The target is a nucleotidyltransferase domain-containing protein from Desulfurococcaceae.

Target sequence: MRSQRLFEIRREVVEILKKLAREINATIYLFGSYARGDHTLESDVDVVIACKCFEGMEYTDRVEFVRVRLPHDIGFDIIALTPRELSIKIQKAFFRDISRYWIEIRPQQ

Starting nanobody, numbered sequentially along the chain: EVQLVESGGGLVQPGGSLRLSCAASGYTFSNLDMGWYRQAPGKGREFVAAIFFTGITYYADSVKGRFTISRDNSKNTVYLQMNSLRAEDTAVYYCAALGLSDDGRDYWGQGTQVTVSS

Folding the sequences together gives this model.
Amino acid sequence: MRSQRLFEIRREVVEILKKLAREINATIYLFGSYARGDHTLESDVDVVIACKCFEGMEYTDRVEFVRVRLPHDIGFDIIALTPRELSIKIQKAFFRDISRYWIEIRPQQ
Amino acid sequence: EVQLVESGGGLVQPGGSLRLSCAASGYTFSNLDMGWYRQAPGKGREFVAAIFFTGITYYADSVKGRFTISRDNSKNTVYLQMNSLRAEDTAVYYCAALGLSDDGRDYWGQGTQVTVSS
Repeated sequence: MRSQRLFEIRREVVEILKKLAREINATIYLFGSYARGDHTLESDVDVVIACKCFEGMEYTDRVEFVRVRLPHDIGFDIIALTPRELSIKIQKAFFRDISRYWIEIRPQQ
Repeated sequence: EVQLVESGGGLVQPGGSLRLSCAASGYTFSNLDMGWYRQAPGKGREFVAAIFFTGITYYADSVKGRFTISRDNSKNTVYLQMNSLRAEDTAVYYCAALGLSDDGRDYWGQGTQVTVSS
């Protein structure tokens, strides 16, 4: 049986992502163990962040831009794309697989 | 929007059992994470159990081994089987649709009273 602590940490992560989505006007897609709900305390939070704000940024700058807006005590595994880049990459096998069950968090939430 | 209707509450003796049901409508049920919370008089609402759209379940420590959450997606219904009931389980039990839906909001039912008394 999974603990209340694991349930609450997942709820906290979702609220962090909702706040980030609003702050930078992004759509965030949660995938992996946190999306499925079978995460552990050692699991990283897997996210795709689709934001126009990344236009003109090098990839490492995009990741840093996001990381400074997230708490340091939770491990995030970030894929930072513009909406256009995501629309192209969604056709690739990896993205097709994770998008089947990912959870979409829009900035209006 | 999601609409939730609980049923199955009642009066039961300690050691008895009840099964709560929660019928959901107004959204694609198979995509919803569902939960049960409870509130005793004069206390805050507390987590009881959750079942994710994937079927993964979570329980409060106080109910582990006694309560079982389950879902039937064909009936748009989530259940809470409560066994070995104790006086401290007395509360209004609320069904919740937990906010990973399109609008991100939690949705709550009206509640159903469970009373465990000799």

All structures and binding outcomes here come from computed predictions, not from measurements.

Round 1 mutates the binder's Ile56 to Thr, in CDR2, and the interaction is predicted to lose strength against the starting design. Ile56 lies against the target's Arg2, Gly37 and Asp38, whereas the Thr variant cannot be placed on the target with confidence. Thr keeps the branched shape but is smaller and more polar, so the lost hydrocarbon surface may matter. The starting design remains the running best.

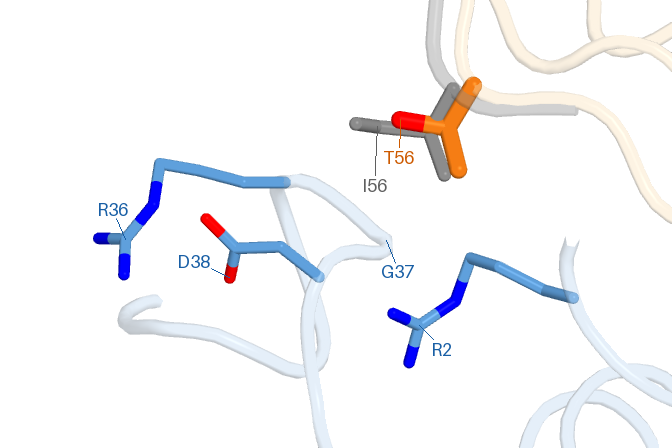
Ile56 to Thr beside the target's Arg2, Arg36, Gly37 and Asp38, with the old side chain gray, the new one orange and target residues blue. Each close-up shows one of several predicted models, with close polar atoms joined by dashes; the discussion ignores those that don't recur across predictions.

Round 2 takes Tyr58 to Asn, also in CDR2, and the predicted outcome is a large gain of affinity. Tyr58 touches the target's Arg2, Leu6 and Phe7 and hydrogen-bonds to the backbone of Gly37. Asn keeps Arg2 and Phe7, gives up Leu6, and bonds to the backbone of Ser3 instead. The binder's Ile56 also loses touch with Arg2. A compact amide may suit the backbone near the target's N-terminus better than a long ring does. Asn58 is carried into the running best.

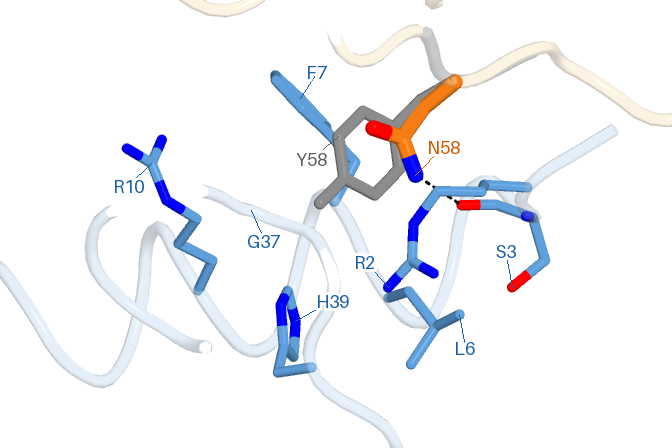
Tyr58 to Asn among the target's Arg2, Ser3, Leu6, Phe7 and Gly37.

In round 3, the summary for Tyr59 to Arg is a major predicted setback. This CDR2 residue rests on the target's Met1 and makes backbone-to-backbone hydrogen bonds with Arg2 and Gln4. With Arg, no reliable complex emerges. Any side chain could in principle leave those bonds intact, so the ring may help hold the backbone in position. Adding positive charge near the target's Arg2 could also hurt.

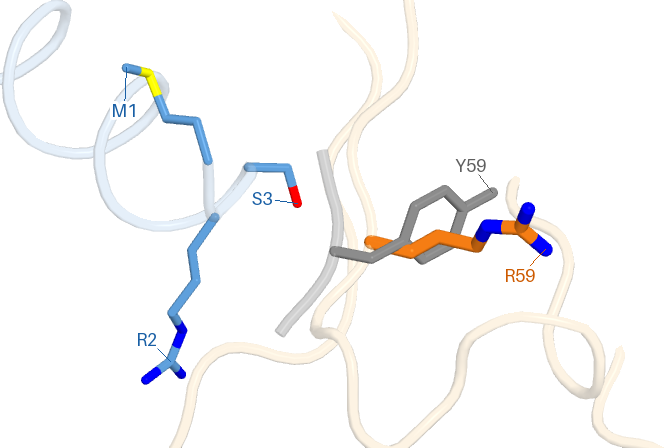
Tyr59 to Arg next to the target's Met1, Arg2 and Ser3.

With Asp33 to Tyr, the CDR1 mutation of round 4, the binder may well bind far less avidly, according to the prediction. Asp33 forms a salt bridge, a pairing of opposite charges, with Arg10 on a target helix. Tyr is neutral and much bulkier, and the variant has no dependable binding position. The likely cost is the lost charge pair, perhaps with crowding as well.

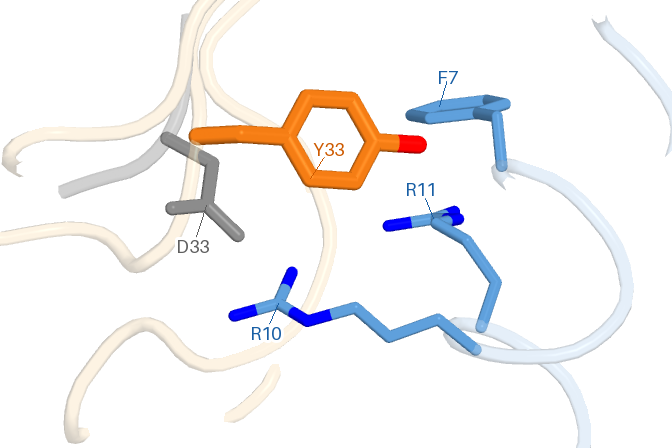
Asp33 to Tyr, laid onto the earlier design's pose, with the target's Phe7, Arg10 and Arg11.

Round 5 changes Leu98 to Asp in CDR3, and the modelled interaction is weaker than that of the running best. Leu98 sits against the target's Phe7, a natural match of two nonpolar side chains. The variant docks differently, with Asp98 against the target's Lys92 and Phe94. A charged group is probably a poor neighbour for Phe7, and the new contacts belong to another, less favorable arrangement.

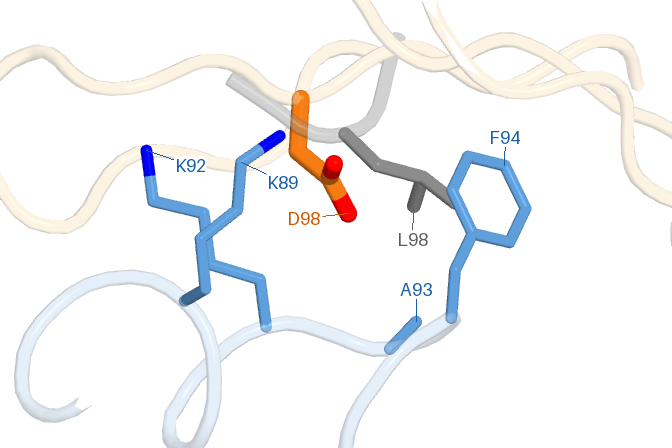
Leu98 to Asp, with the old binder laid onto the new pose, near the target's Lys89, Lys92, Ala93 and Phe94.

For Asp106 to Pro, in round 6, the predicted outcome is a steep loss of affinity. Asp106, in CDR3, makes a second salt bridge, this one with the target's Arg11. The Pro variant's placement is uncertain. Pro both removes the charge and constrains the backbone, and this round alone cannot separate the two effects.

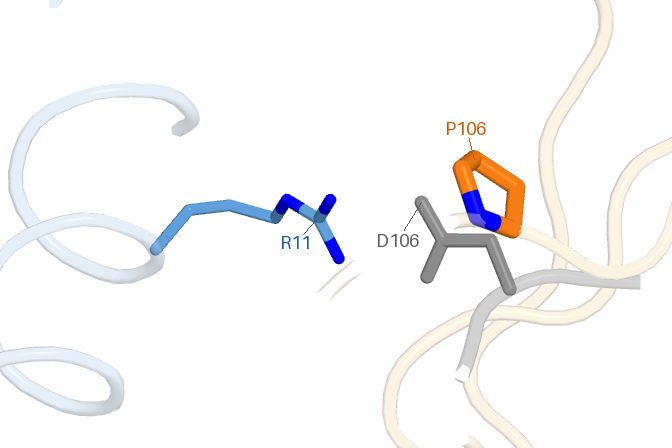
Asp106 to Pro, laid onto the earlier design's pose, beside the target's Arg11.

Round 7 tries Ile56 to Phe, which amounts to a severe predicted setback. In the running best, Ile56 nestles against the target's loop residues Gly37 and Asp38, while Phe yields no convincing complex. Since the smaller, polar Thr also fares worse, the site seems to need a nonpolar side chain of about Ile's size and shape.

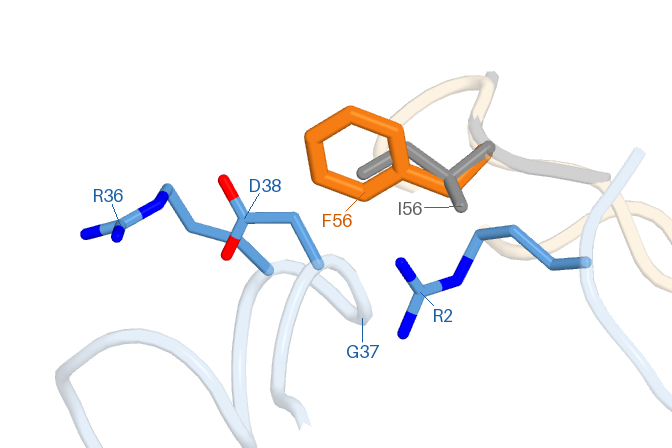
Ile56 to Phe, laid onto the earlier design's pose, with the target's Arg2, Arg36, Gly37 and Asp38.

With Asn58 to Asp in round 8, the binder is expected to hold the target much less avidly. Asn58 touches the target's Arg2 and Phe7 and bonds to the Ser3 backbone, but with Asp the binder finds no trustworthy position. The two side chains are nearly the same size, which points to chemistry. Asp cannot donate a hydrogen bond as the amide can, and it puts a charge beside Phe7. Having Arg2 nearby is apparently not enough to make an acid welcome.

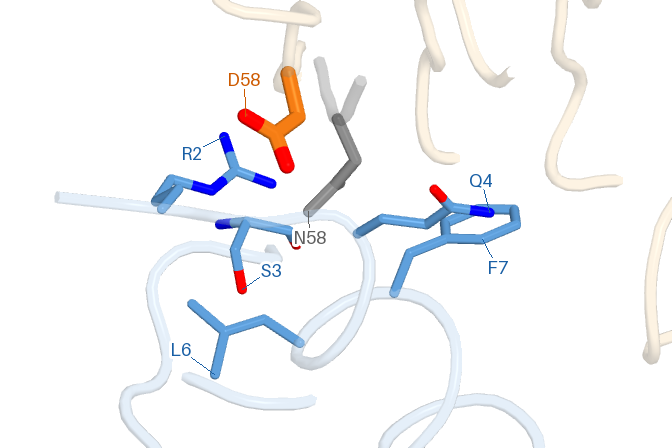
Asn58 to Asp among the target's Arg2, Ser3, Gln4, Leu6 and Phe7.

Round 9 mutates Thr54 to Asn in CDR2, and the computed interaction loses a great deal of strength. Thr54 leans on the target's Arg36 and hydrogen-bonds to its backbone. No firm pose is found for Asn. Although it can also form hydrogen bonds, its polar atoms reach farther out and it lacks Thr's methyl group, so it may fail to reproduce this close fit.

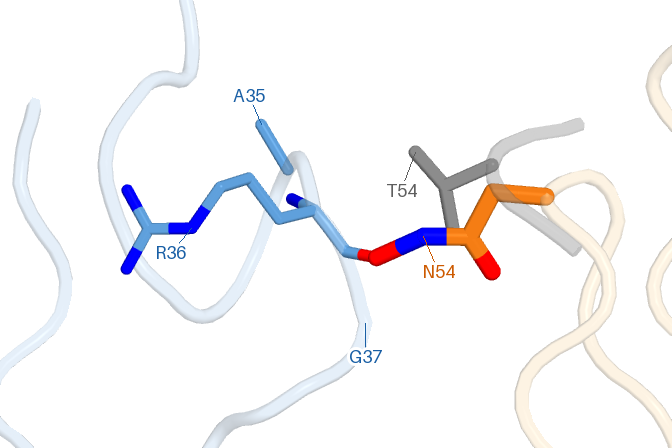
Thr54 to Asn against the target's Ala35, Arg36 and Gly37.

The predicted outcome of round 10, Asp106 to Thr, is a large drop in affinity. Thr cannot replace the salt bridge to the target's Arg11, and the complex is again poorly defined. Because Thr restricts the backbone far less than Pro does, the missing negative charge becomes the simpler explanation for both results.

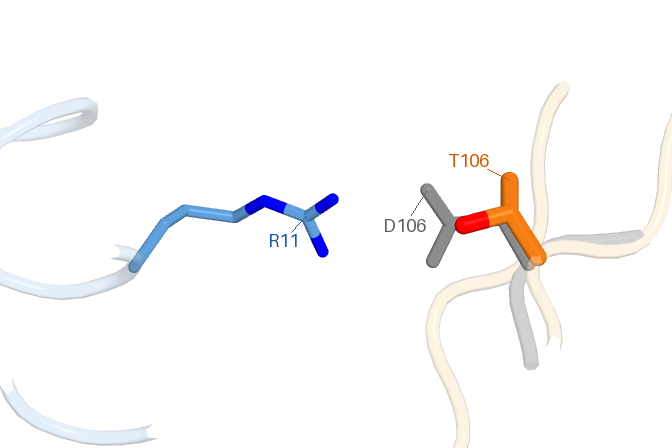
Asp106 to Thr, laid onto the earlier design's pose, beside the target's Arg11.

In round 11, Leu100 to Trp comes out as a major predicted setback. Leu100, in CDR3, makes a nonpolar contact with Val14 on a target helix. Trp is also largely nonpolar, yet the variant cannot be docked reliably. Its double ring may simply be too large for the space.

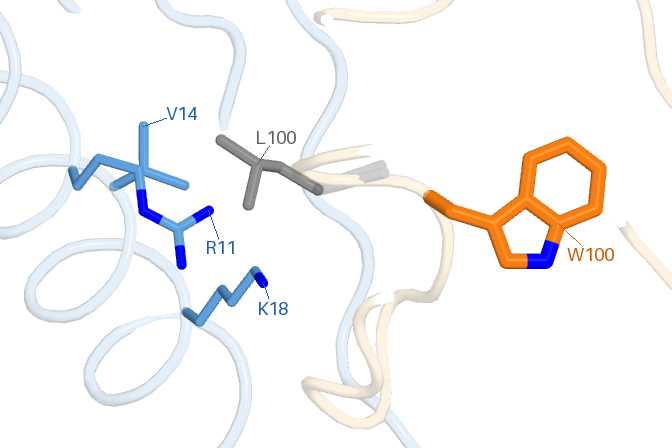
Leu100 to Trp, laid onto the earlier design's pose, near the target's Arg11, Val14 and Lys18.

With Phe53 to Leu, the CDR2 mutation of round 12, the binder is predicted to bind less avidly. Phe53 lies against the target's Tyr101 and Ile103, whereas Leu keeps no consistent contact with the target. The binder's Leu98 picks up a contact with the target's Arg11, but the design still falls behind. The aromatic ring probably supplies reach and flat surface that Leu lacks.

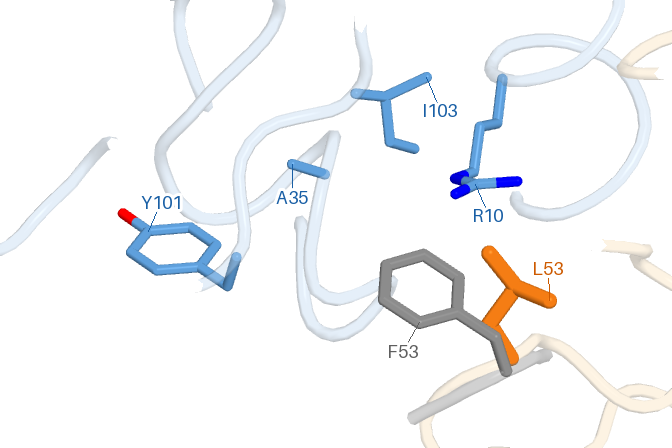
Phe53 to Leu with the target's Arg10, Ala35, Tyr101 and Ile103.

Round 13 changes Leu100 to Asp, and the predicted interaction is far weaker than that of the running best. Leu's contact with the target's Val14 gives way to a complex with no settled geometry. Asp is close to Leu in size, so the likely trouble is the cost of pulling a charge out of water and onto a nonpolar patch.

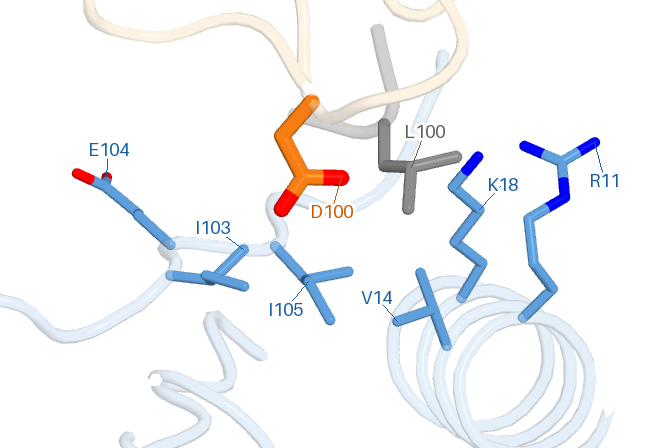
Leu100 to Asp, laid onto the earlier design's pose, near the target's Arg11, Val14, Lys18 and Ile103.

For Leu98 to Met, in round 14, the prediction is a heavy loss of affinity. Leu98 meets the target's Phe7, but the Met variant has no credible pose. Met is nonpolar too, and the contacts do not explain why it fares even worse than Asp. Leu's branched, less flexible shape may matter here.

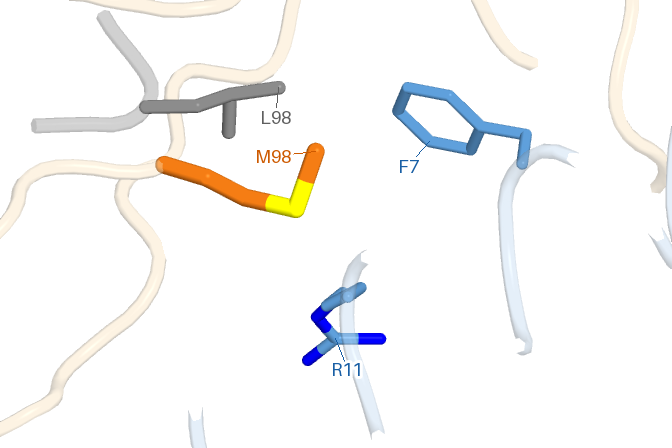
Leu98 to Met beside the target's Phe7 and Arg11.

The summary for round 15, Leu100 to Ile, is a predicted neutral change. Ile keeps the contact with the target's Val14 and also touches Ile103, with no clear benefit. Taken with Trp and Asp, this suggests that the position needs a medium-sized aliphatic side chain but tolerates different branching. The running best keeps Leu100.

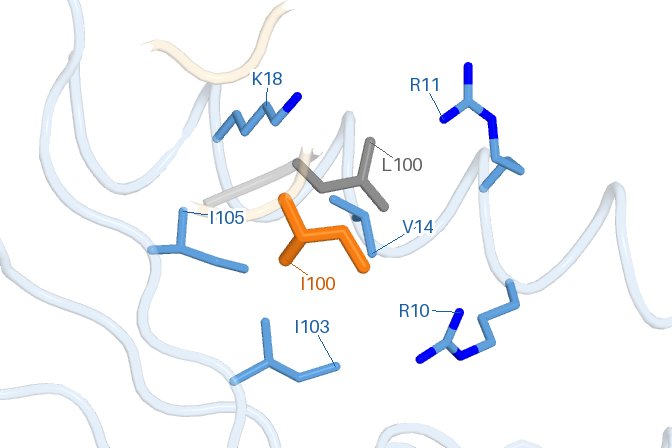
Leu100 to Ile among the target's Arg11, Val14, Lys18 and Ile103.

With Asn31 to Arg in round 16, the binder may well bind the target more avidly, as modelled. Asn31, in CDR1, has no lasting contact with the target, while Arg hydrogen-bonds to the backbone of the target's Trp102. The longer side chain plausibly spans a gap that Asn cannot, adding a contact without giving one up. Arg31 joins Asn58 in the running best.

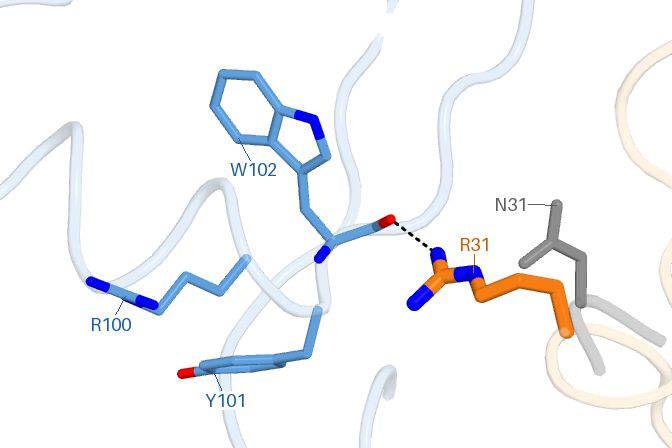
Asn31 to Arg near the target's Arg100, Tyr101 and Trp102.

Round 17 takes Asp106 to Tyr, and the interaction is predicted to weaken sharply. The salt bridge to the target's Arg11 is no longer possible, and the binder's position becomes doubtful. An aromatic ring can stack against Arg, but that does not appear to compensate here. Pro, Thr and Tyr differ widely in shape and all lack a charge, which strengthens the case for an acid at this position.

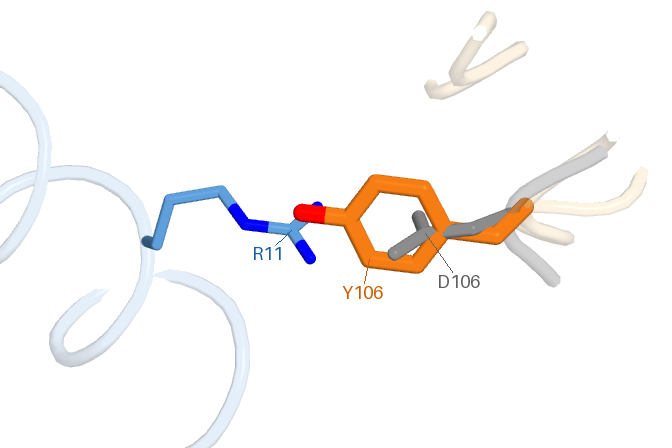
Asp106 to Tyr, laid onto the earlier design's pose, beside the target's Arg11.

For Asp33 to Glu, in round 18, the predicted outcome is a large loss of affinity. Glu still forms the salt bridge with the target's Arg10, so the contacts alone do not account for the result. Its extra methylene may strain the pairing or crowd its neighbours. Together with the Tyr variant, this suggests that position 33 needs shortness and that charge alone is insufficient.

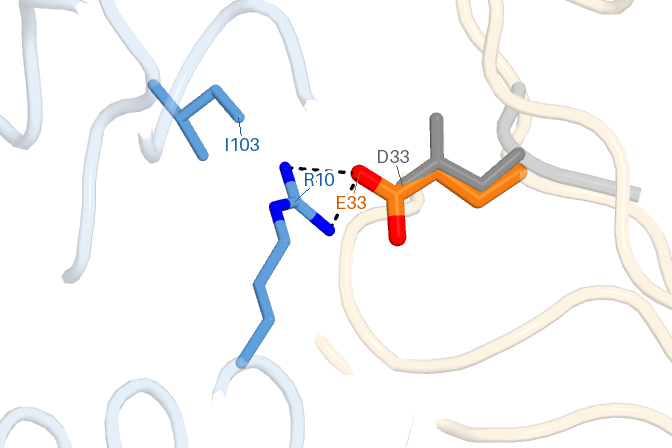
Asp33 to Glu with the target's Arg10 and Ile103.

In round 19, Phe52 to Val in CDR2 proves a predicted improvement. Phe52 touches the target's Phe7, Arg10 and Gly37, while Val touches only Arg10. The binder's Ile56 regains its contact with the target's Arg2. Removing the ring may let CDR2 settle more comfortably against the target, although the contacts do not establish this. Val52 is carried into the running best.

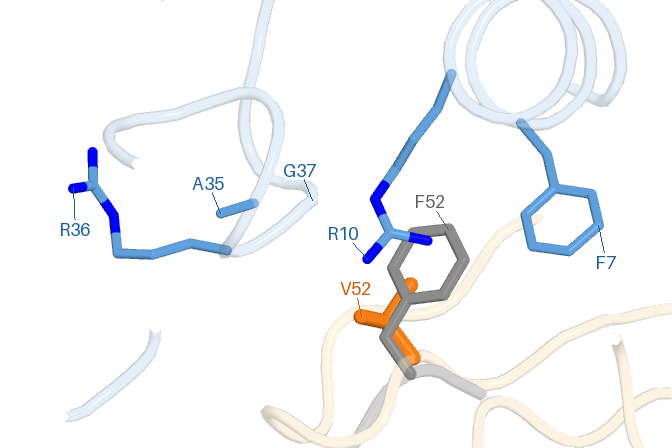
Phe52 to Val among the target's Phe7, Arg10, Arg36 and Gly37.

The best design overall combines Asn31 to Arg, Phe52 to Val and Tyr58 to Asn. It has a confidently modelled interface and is predicted to bind far better than the starting nanobody.

Final sequence: EVQLVESGGGLVQPGGSLRLSCAASGYTFSRLDMGWYRQAPGKGREFVAAIVFTGITNYADSVKGRFTISRDNSKNTVYLQMNSLRAEDTAVYYCAALGLSDDGRDYWGQGTQVTVSS

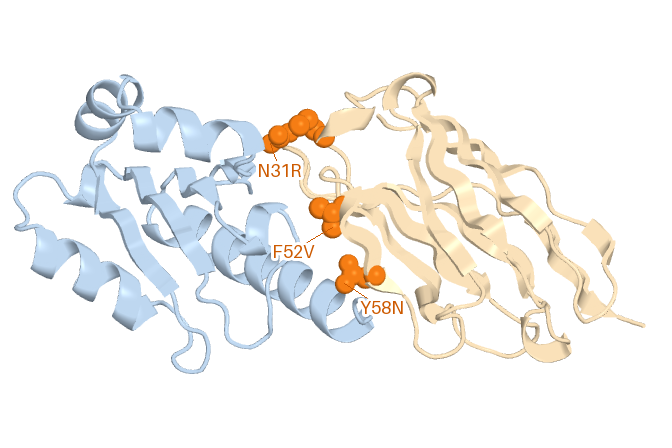
The whole final complex, with the target pale blue, the binder pale orange and the side chains that differ from the start as orange spheres.

The predictions favor a binder that meets the target's Arg10 and Arg11 with two acids, Asp33 and Asp106. Around these, they favor well-fitted nonpolar side chains: Leu98 on the target's Phe7, Leu or Ile at position 100 on Val14 and Ile103, and the Phe53 ring on Tyr101 and Ile103. The binder's Phe47 and Ala50 also cover Phe7, but neither was varied.

Along the target's N-terminus and the stretch from Arg36 to Asp38, the predictions favor keeping the binder's Thr54, Ile56 and Tyr59, with a small neutral amide at 58 and the compact Val at 52. A long Arg at 31 adds a hydrogen bond to the backbone of the target's Trp102.

They disfavor removing either acid, lengthening Asp33, placing an acid at 58, 98 or 100, and putting large rings at 56 or 100. Even mild substitutions, such as Asn at 54 or Met at 98, are predicted to be costly. On this target, a precise fit appears to count for more than the number of residues a side chain touches.